# Shaping an antibody Fv against a YcgL domain

The surface this antibody covers centres on a helix of mostly polar and acidic residues, flanked by an arginine-bearing strand, an acidic loop and a few hydrophobic side chains. It belongs to the target, a YcgL domain-containing protein from Gammaproteobacteria.

Target sequence: MKCTVFKSTRRDYTYLYLRDDLELEDIPEELRQLLGDTAEIMTLELSADRPLAQENVESVIANLETEGYHLQLPPKDDPSGWLDLPSAKETK

Starting Fv: VH: EVQLVESGGGLVQPDGSLRLSCAVSGYSPYPYYVYNWIRQAPGKGLEWVASVPSSGVPLYNPSVKGRITISRDDSKNTFYLQMNSLRAEDTAVYYCARLGGGKYSRGFDVWGQGTLVTVSS VL: DIQLTQSPSSLSASVGDRVTITCRASQSNSLLSLRSLNWYQQKPGKAPKLLIYAASSLQSGVPSRFSGSGSGTDFTLTISSLQPEDFATYYCQQYYNGSWTFGQGTKVEIK

Here is the predicted structure of the unmutated complex.
């Protein structure tokens, strides 16, 4: 599963994974407005046998295949536990 | 056009096992697709059971997790629902359905006609 | 995690009436996908049929008397002029984070 990762400029520690056949205008307008401007960080090739650092890779793949995107949010209960960017094993 | 046909329903004893099949035929031009199992107990509403997207990473309703396995055999264009440790509440008509094509999720736009599973002692 | 509650559970109406069915999601989430909310019709002894997807988009081949609206947690299916063939049970459905949920259904009876 190939995707592009964008970082929100409006919301800290907030990332959008977008399926490779979609563009940002393809996601819901309300979500685009919530994210504001975004910056492309990287591209990934995801598989179920390659864990992500902070996200369940199976959930990310499911959302990409079902909706076309996945939203990664900062942890609610741990300010020191902000999500890290995908690791080197997530870039394959 | 895509068509779905369920099979493998029938009478089974409590704590027994049953394997349902969904045969897929026809052409779909969009490369991303998700196939689903939905069940309906007599006189009750619809309940999602499981999904398998083209990537092969399955999704399960928590109510059936650990007892039910969805799988696919691309060589036969067939999806399966393996059900174990069956209970009376698993009695239902089981439908297979496709998540519709296009860039966005378009709901379950193709359904089979259903197969009845009866769990009784 | 999302539960969908439909209102009413059943109704009776006459041919030509405007019918409104509501679907409420148990969770208000500003990041909830609105494009995954769908409406289905099911007639006795038949498989469900998709009517509306993405809250308001009409499925091909579905009569224009059916319409969907809503956002956030509150959604509505409207039949502008009820026909005899609209006797059925109607279900809303939503995807959220790896799970599909159906509402409990609304049975529409023609007087």

Binder residues are marked VH or VL, and unmarked residues belong to the target. Numbering is sequential along each chain and follows no antibody scheme. Initially, CDR-H2 and CDR-L3 meet the helix from E58 to E67, CDR-H1 and CDR-H3 reach the region around R19, and CDR-L1 lies against P28, E30 and L34.

All structures and mutation effects here are computed predictions, not measurements. Each variant is compared with the parent, meaning the best design so far.

## 1. VH Y32F, L99A and Y104P with VL R35Q

What happens when CDR-H1, CDR-H3 and CDR-L1 change together?

Predicted binding is far weaker, and the parent stays. In the parent, VH Y32 hydrogen-bonds to D20, VH L99 rests against T66, VH Y104 grazes D26 and VL R35 leans on P28. The variant cannot be placed reliably on the target. Lost packing or a proline-constrained loop could be responsible, but no mutation is isolated.

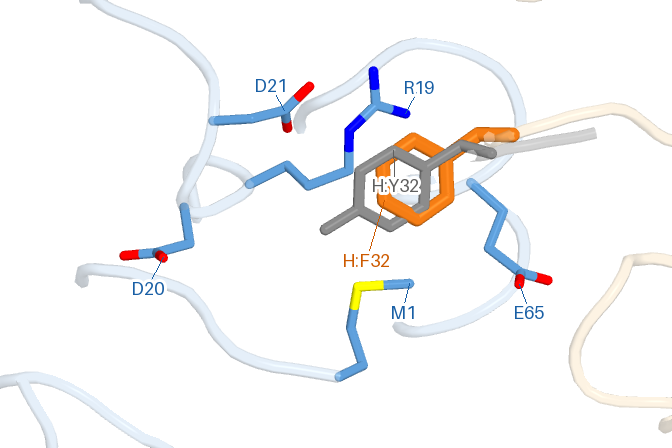
VH Y32F, with the old side chain gray, the new one orange, and target M1, R19, D20, D21 and E65 blue. The close-ups each come from a single predicted structure, whose polar contacts are dashed; only those that persist from model to model count as bonds in the text.

## 2. VL Y96W

Does a larger aromatic ring at this CDR-L3 position matter?

The mutation is predicted to be harmless, with no real gain, and is not kept. Neither ring makes a lasting contact with the target, so the extra surface apparently goes unused.

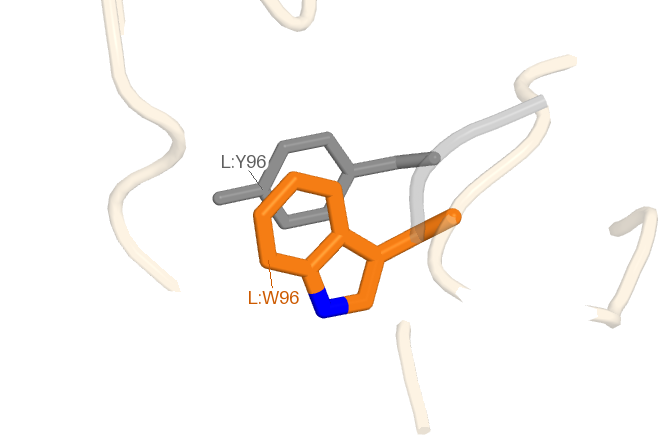
VL Y96W, with no target residue near enough to draw.

## 3. VL S33G and S36Y

How does CDR-L1 respond when one serine shrinks and another grows?

The modelled interface deteriorates, so the pair is dropped. Both serines lie at the edge of contact with E67. VL G33 loses that touch, while VL Y36 settles against P28 and Y69. The new packing may fail to compensate for removing small hydroxyl side chains near a carboxylate, or glycine may loosen the loop.

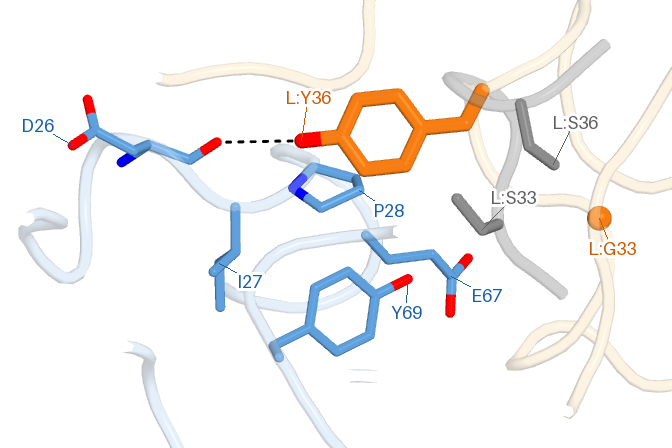
VL S36Y and S33G beside target D26, I27, P28, E67 and Y69.

## 4. VH L59M

What comes of trading a branched side chain for a flexible one in CDR-H2?

Predicted binding is essentially unchanged, and leucine stays. It sits against A62, which methionine only brushes. Elsewhere, VH K103 gains packing with D26 and VL Y95 gains a hydrogen bond to the A62 backbone, so small gains and losses may cancel.

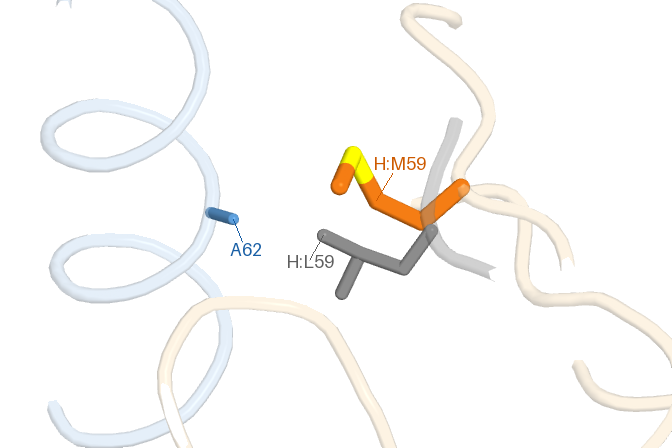
VH L59M next to target A62.

## 5. VH Y30H

How does histidine compare with tyrosine here in CDR-H1?

They come out about level in predicted binding, and the parent is retained. Neither residue engages the target steadily. A backbone hydrogen bond from VH S54 to E65 disappears without an evident cost.

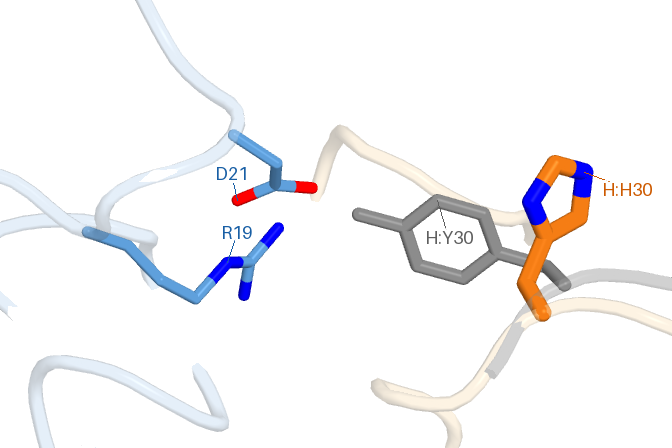
VH Y30H near target R19 and D21.

## 6. VH P53I

What follows when a CDR-H2 proline becomes isoleucine?

The mutation is predicted to boost binding, and this variant becomes the parent. Proline contacts only E65, whereas isoleucine also reaches I61 and A62. Its branched hydrocarbon side chain probably covers the nonpolar patch on this helix more fully. The gain comes despite the loss of a hydrogen bond between VH S55 and E65.

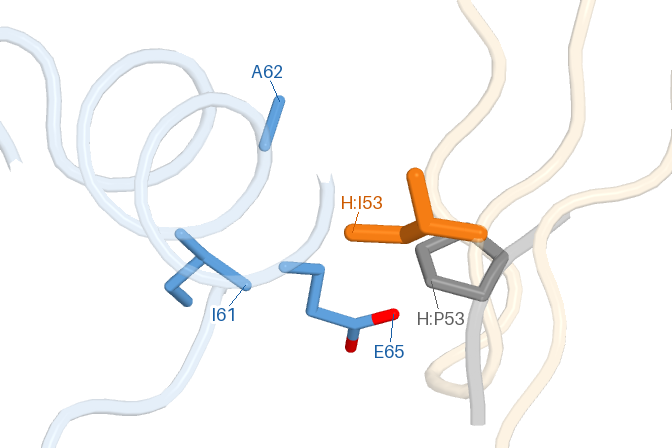
VH P53I with target I61, A62 and E65.

## 7. VL L31F and L32V

What is the effect of resizing neighbouring CDR-L1 leucines?

Predicted binding hardly moves, and neither mutation is adopted. In the current parent, VL L31 has no stable contact and VL L32 just reaches E30. The phenylalanine now meets target L34, and the valine backbone hydrogen-bonds to Y69. These added contacts bring no clear benefit, for reasons the contacts themselves do not reveal.

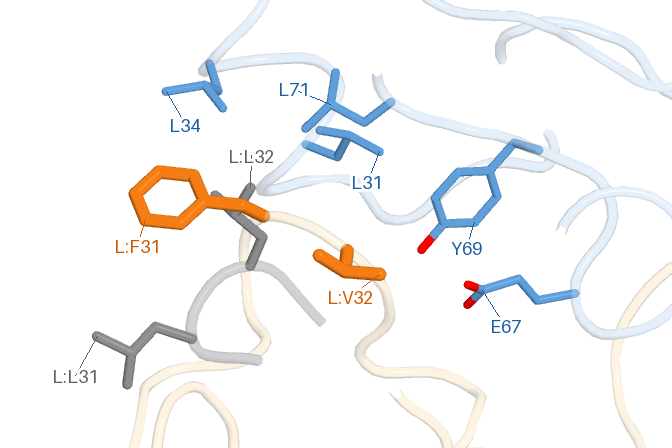
VL L31F and L32V, with the old binder overlaid on the new pose, near target L31, L34, E67, Y69 and L71.

## 8. VH S55F with VL S28L, L32F and Y95W

How do bulkier residues fare across CDR-H2, CDR-L1 and CDR-L3?

Together they are predicted to be very harmful and are discarded. The parent's VL Y95 hydrogen-bonds to N63 and nestles against N63, T66 and E67, while the other mutated residues touch the target lightly at most. No dependable pose emerges for the variant. Tryptophan's greater width and missing hydroxyl make it a plausible cause, though the other mutations may contribute.

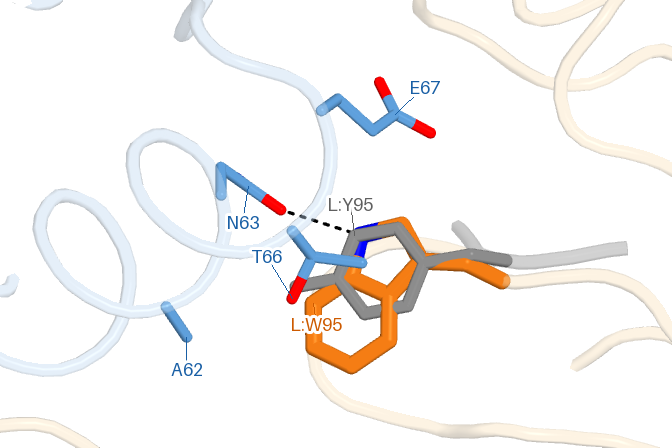
VL Y95W beside target A62, N63, T66 and E67.

## 9. VH I53N and VL R35N

What does asparagine do at these CDR-H2 and CDR-L1 positions?

Predicted binding is sharply reduced, and the parent stands. VH I53 covers I61, A62 and E65, and VL R35 lies against P28. A short polar amide is probably a poor substitute for either isoleucine's hydrocarbon or arginine's long stem. The variant's placement is uncertain, however, and the two effects cannot be separated.

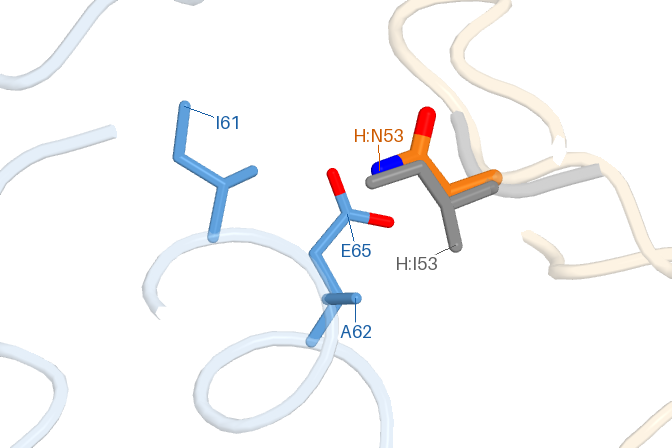
VH I53N, with the variant overlaid on the parent's pose, near target I61, A62 and E65.

## 10. VH Y104I with VL S28M, S30R and L32W

What if CDR-H3 gives up a ring while CDR-L1 takes larger side chains?

The modelled interface deteriorates severely, and nothing is carried forward. In this parent, VH Y104 both hydrogen-bonds to D26 and rests against it. VL S28 and VL S30 lack steady contacts, and VL L32 skims E30. Isoleucine has no hydroxyl to offer, and CDR-L1 may become crowded, but without a reliable pose for the variant both explanations are tentative.

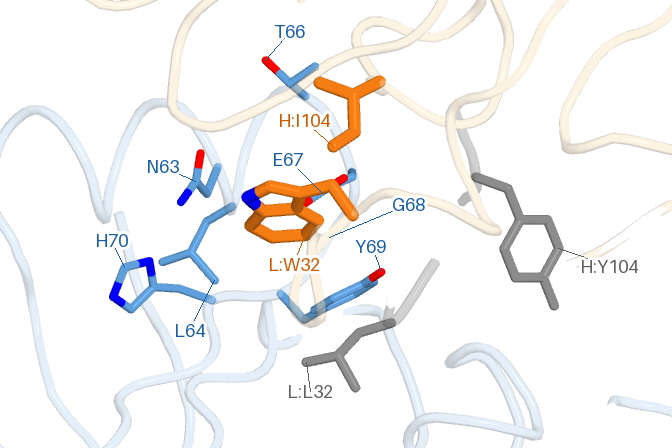
VL L32W and VH Y104I, overlaid on the parent's pose, with target N63, L64, T66, E67, G68, Y69 and H70.

## 11. VL N29R

Does an added positive charge in CDR-L1 make a difference?

Predicted binding stays about the same, so asparagine remains. It has no regular partner on the target, and arginine only grazes L83, while VL Y95 loses its packing with N63. Even on an acidic target, an extra charge may achieve little without a carboxylate to pair with.

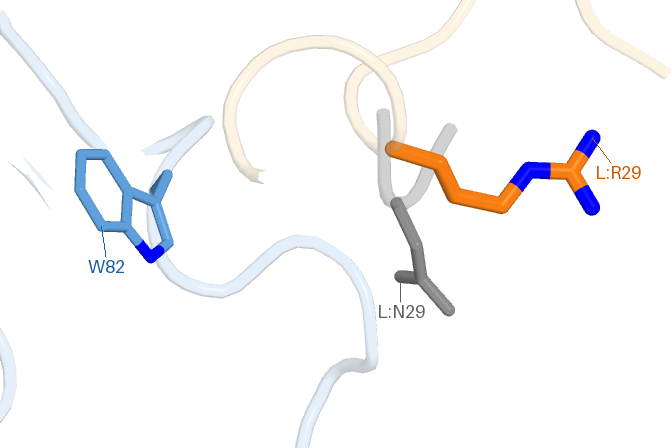
VL N29R near target W82.

## 12. VH I53L and S54G with VL L31G and R35L

How does a mix of leucines and glycines affect CDR-H2 and CDR-L1?

The combination is predicted to diminish binding and is set aside. VH L53 preserves the contacts with I61, A62 and E65, VL L35 still meets P28, and VL position 31 remains unengaged. VH G54 keeps the backbone hydrogen bond to E65 but lacks serine's side-chain bond. Elsewhere, VH S55 regains a hydrogen bond to E65 and VH Y104 loses its bond to D26. The missing polar contacts or glycine's flexibility could explain the decline.

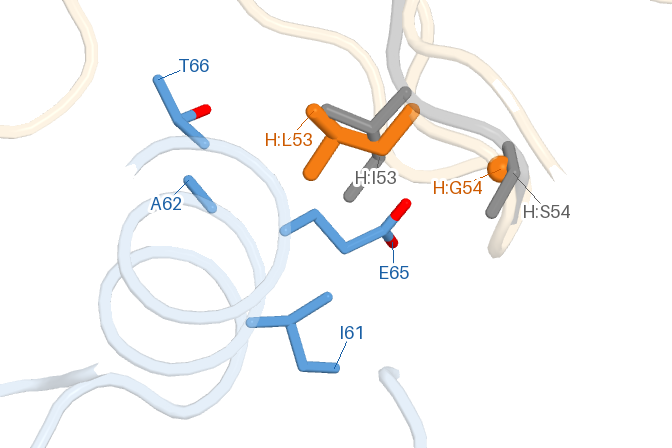
VH I53L and S54G with target I61, A62, E65 and T66.

## 13. VL Y96W

How does this CDR-L3 mutation behave now that the parent carries VH I53?

Once again predicted binding is effectively unchanged, and the parent is kept. As in variant 2, neither tyrosine nor tryptophan holds a contact with the target.

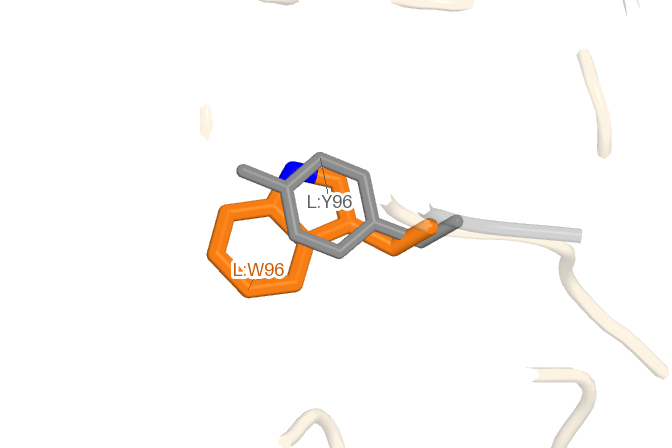
VL Y96W, with no target residue within drawing range.

## 14. VH I53L, G100R and R106T with VL Y96W

What results when two previously tried mutations join a pair in CDR-H3?

Predicted binding is stronger, and all four pass into the new parent. VH L53 covers the same helix residues as isoleucine, and the other mutated positions have no steady target contact before or after.

The contacts shift elsewhere. VH Y30 gains a hydrogen bond to R19, as does VH S55 to E65. VH K103 gains packing with D26 but loses its backbone bond to R19, and VH Y104 lets go of D26. This suggests an indirect effect through loop shape, although no single mutation can take the credit.

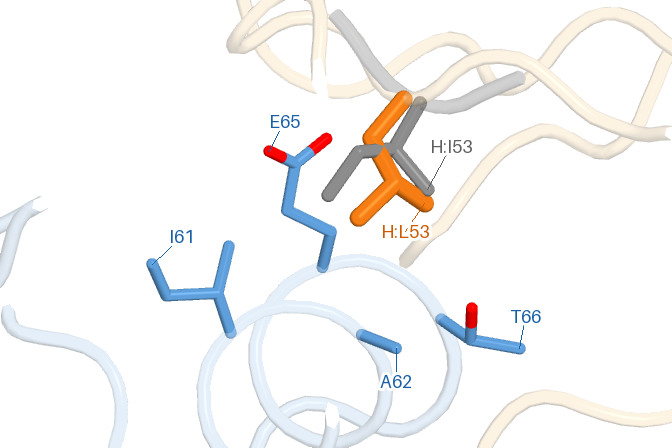
VH I53L beside target I61, A62, E65 and T66.

## 15. VL Y95F and W100Y

What do these aromatic swaps do in CDR-L3?

They weaken predicted binding and are not retained. VL F95 still lies against N63, T66 and E67 and adds A62, but it cannot make tyrosine's hydrogen bonds to the side chain and backbone of N63. At VL position 100, either ring only brushes T66. The missing hydroxyl at VL position 95 is therefore the likelier cause, though it is not tested alone.

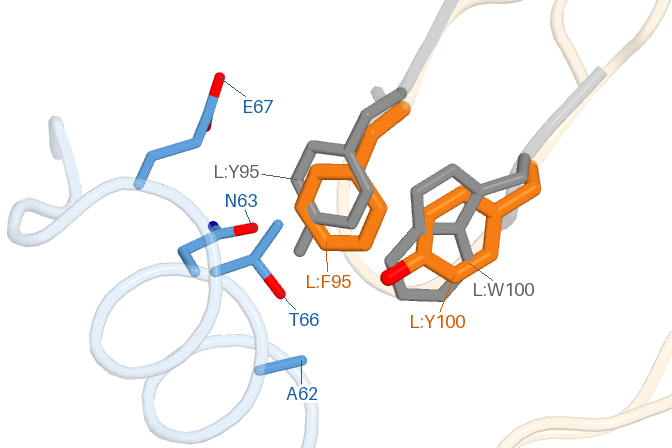
VL Y95F and W100Y with target A62, N63, T66 and E67.

## 16. VH D109A and VL A55V

What happens when CDR-H3 loses an acid and CDR-L2 gains a little bulk?

The modelled interface improves, making this variant the parent. Neither position contacts the target steadily in either form. However, the VH G102 backbone now hydrogen-bonds to R19, and VH Y104 bonds to the D26 backbone and rests on P28. Contacts of VH Y30 with R19 and VL L34 with E30 are lost.

The mutations may reposition CDR-H3, and removing a negative charge may ease the approach to an acidic surface. Their separate contributions are unknown.

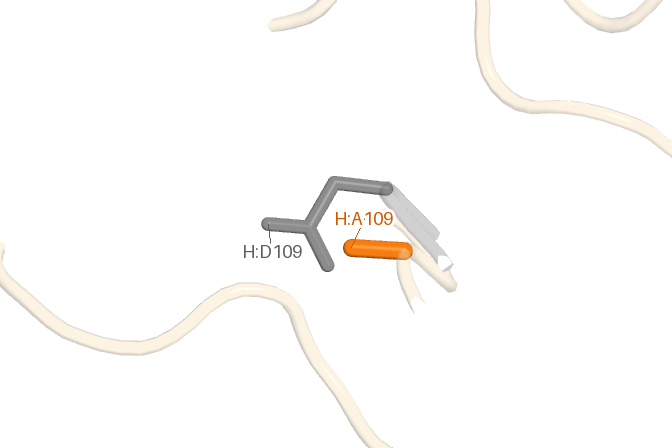
VH D109A, with no target residue close enough to show.

## 17. VL S33I and Y95F

How do nonpolar replacements for hydroxyl-bearing residues fare in CDR-L1 and CDR-L3?

Predicted binding is much weaker, so the parent remains. Its VL S33 hydrogen-bonds to E67, and its VL Y95 to N63 and T66. Isoleucine disengages, and phenylalanine keeps only the packing with T66 and E67. Nearby packing is reshuffled, and VH G102 loses its bond to R19. Together with variant 15, this suggests that the end of the helix needs polar partners as well as cover.

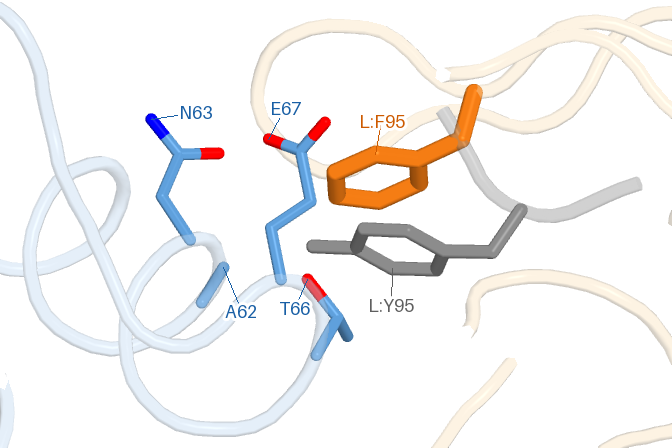
VL Y95F near target A62, N63, T66 and E67.

## 18. VH Y32L

How does leucine compare with this CDR-H1 tyrosine?

The swap is predicted to be harmless but offers no clear advantage, and it is not adopted. Leucine maintains the packing with M1, R19 and E65 while giving up the hydrogen bond to D20, and VL Y95 gains a bond to the A62 backbone. Packing seems sufficient here, which hints that the lost VH Y32 hydroxyl is not the main problem in variant 1.

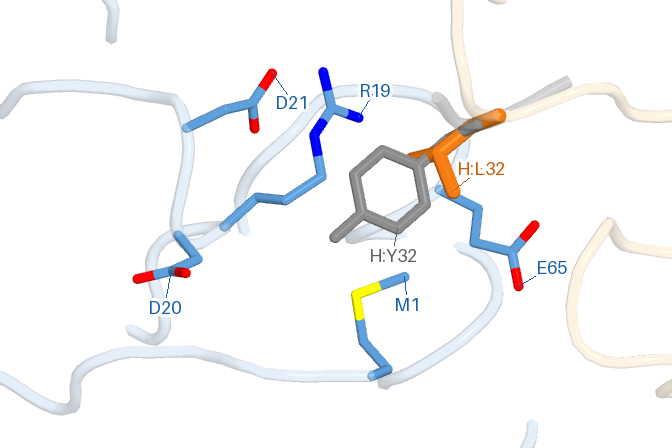
VH Y32L with target M1, R19, D20, D21 and E65.

## The resulting design

Variant 16 is the best overall, with predicted binding far stronger than at the start and a confidently modelled interface. Relative to the starting Fv, it carries VH P53L, G100R, R106T and D109A, plus VL A55V and Y96W.

Final Fv: VH: EVQLVESGGGLVQPDGSLRLSCAVSGYSPYPYYVYNWIRQAPGKGLEWVASVLSSGVPLYNPSVKGRITISRDDSKNTFYLQMNSLRAEDTAVYYCARLRGGKYSTGFAVWGQGTLVTVSS VL: DIQLTQSPSSLSASVGDRVTITCRASQSNSLLSLRSLNWYQQKPGKAPKLLIYAVSSLQSGVPSRFSGSGSGTDFTLTISSLQPEDFATYYCQQYWNGSWTFGQGTKVEIK

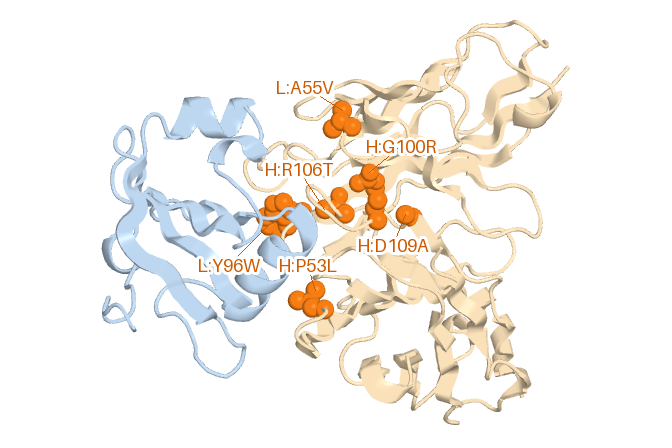
The whole final complex, with the target pale blue, the binder pale orange and side chains that differ from the start as orange spheres.

## What this target wants from a binder

The predictions favor hydrophobic cover on the E58 to E67 helix, bordered by hydrogen bonds. VH position 53 suits isoleucine or leucine over I61, A62 and E65, and VH P53I is the only gain traced to a single mutation. VH S54 and VH S55 supply small polar partners for E65. VH V57 and VH L59 extend the packing, while VH L99, VH T106 and VL W100 surround T66.

At the end of the helix, the predictions favor tyrosine at VL position 95, whose ring packs while its hydroxyl hydrogen-bonds. VL N97 also bonds to N63, and VL S33 and VL S36 pair with E67.

On the flanks, VH K103 forms a salt bridge with D26 and VL R35 with E30, while VH Y104 spans D26 and P28. VH position 32 accepts tyrosine or leucine against M1 and R19. Positions without direct contact also deserve attention, since both improving combinations include such mutations in CDR-H3.

The predictions argue against stripping hydroxyls that face the helix, putting a polar residue at VH position 53, replacing VH Y104 or VL R35, and adding several bulky residues to the contact loops at once. Each of these cautions rests on combined mutations, so none is a firm rule for one position.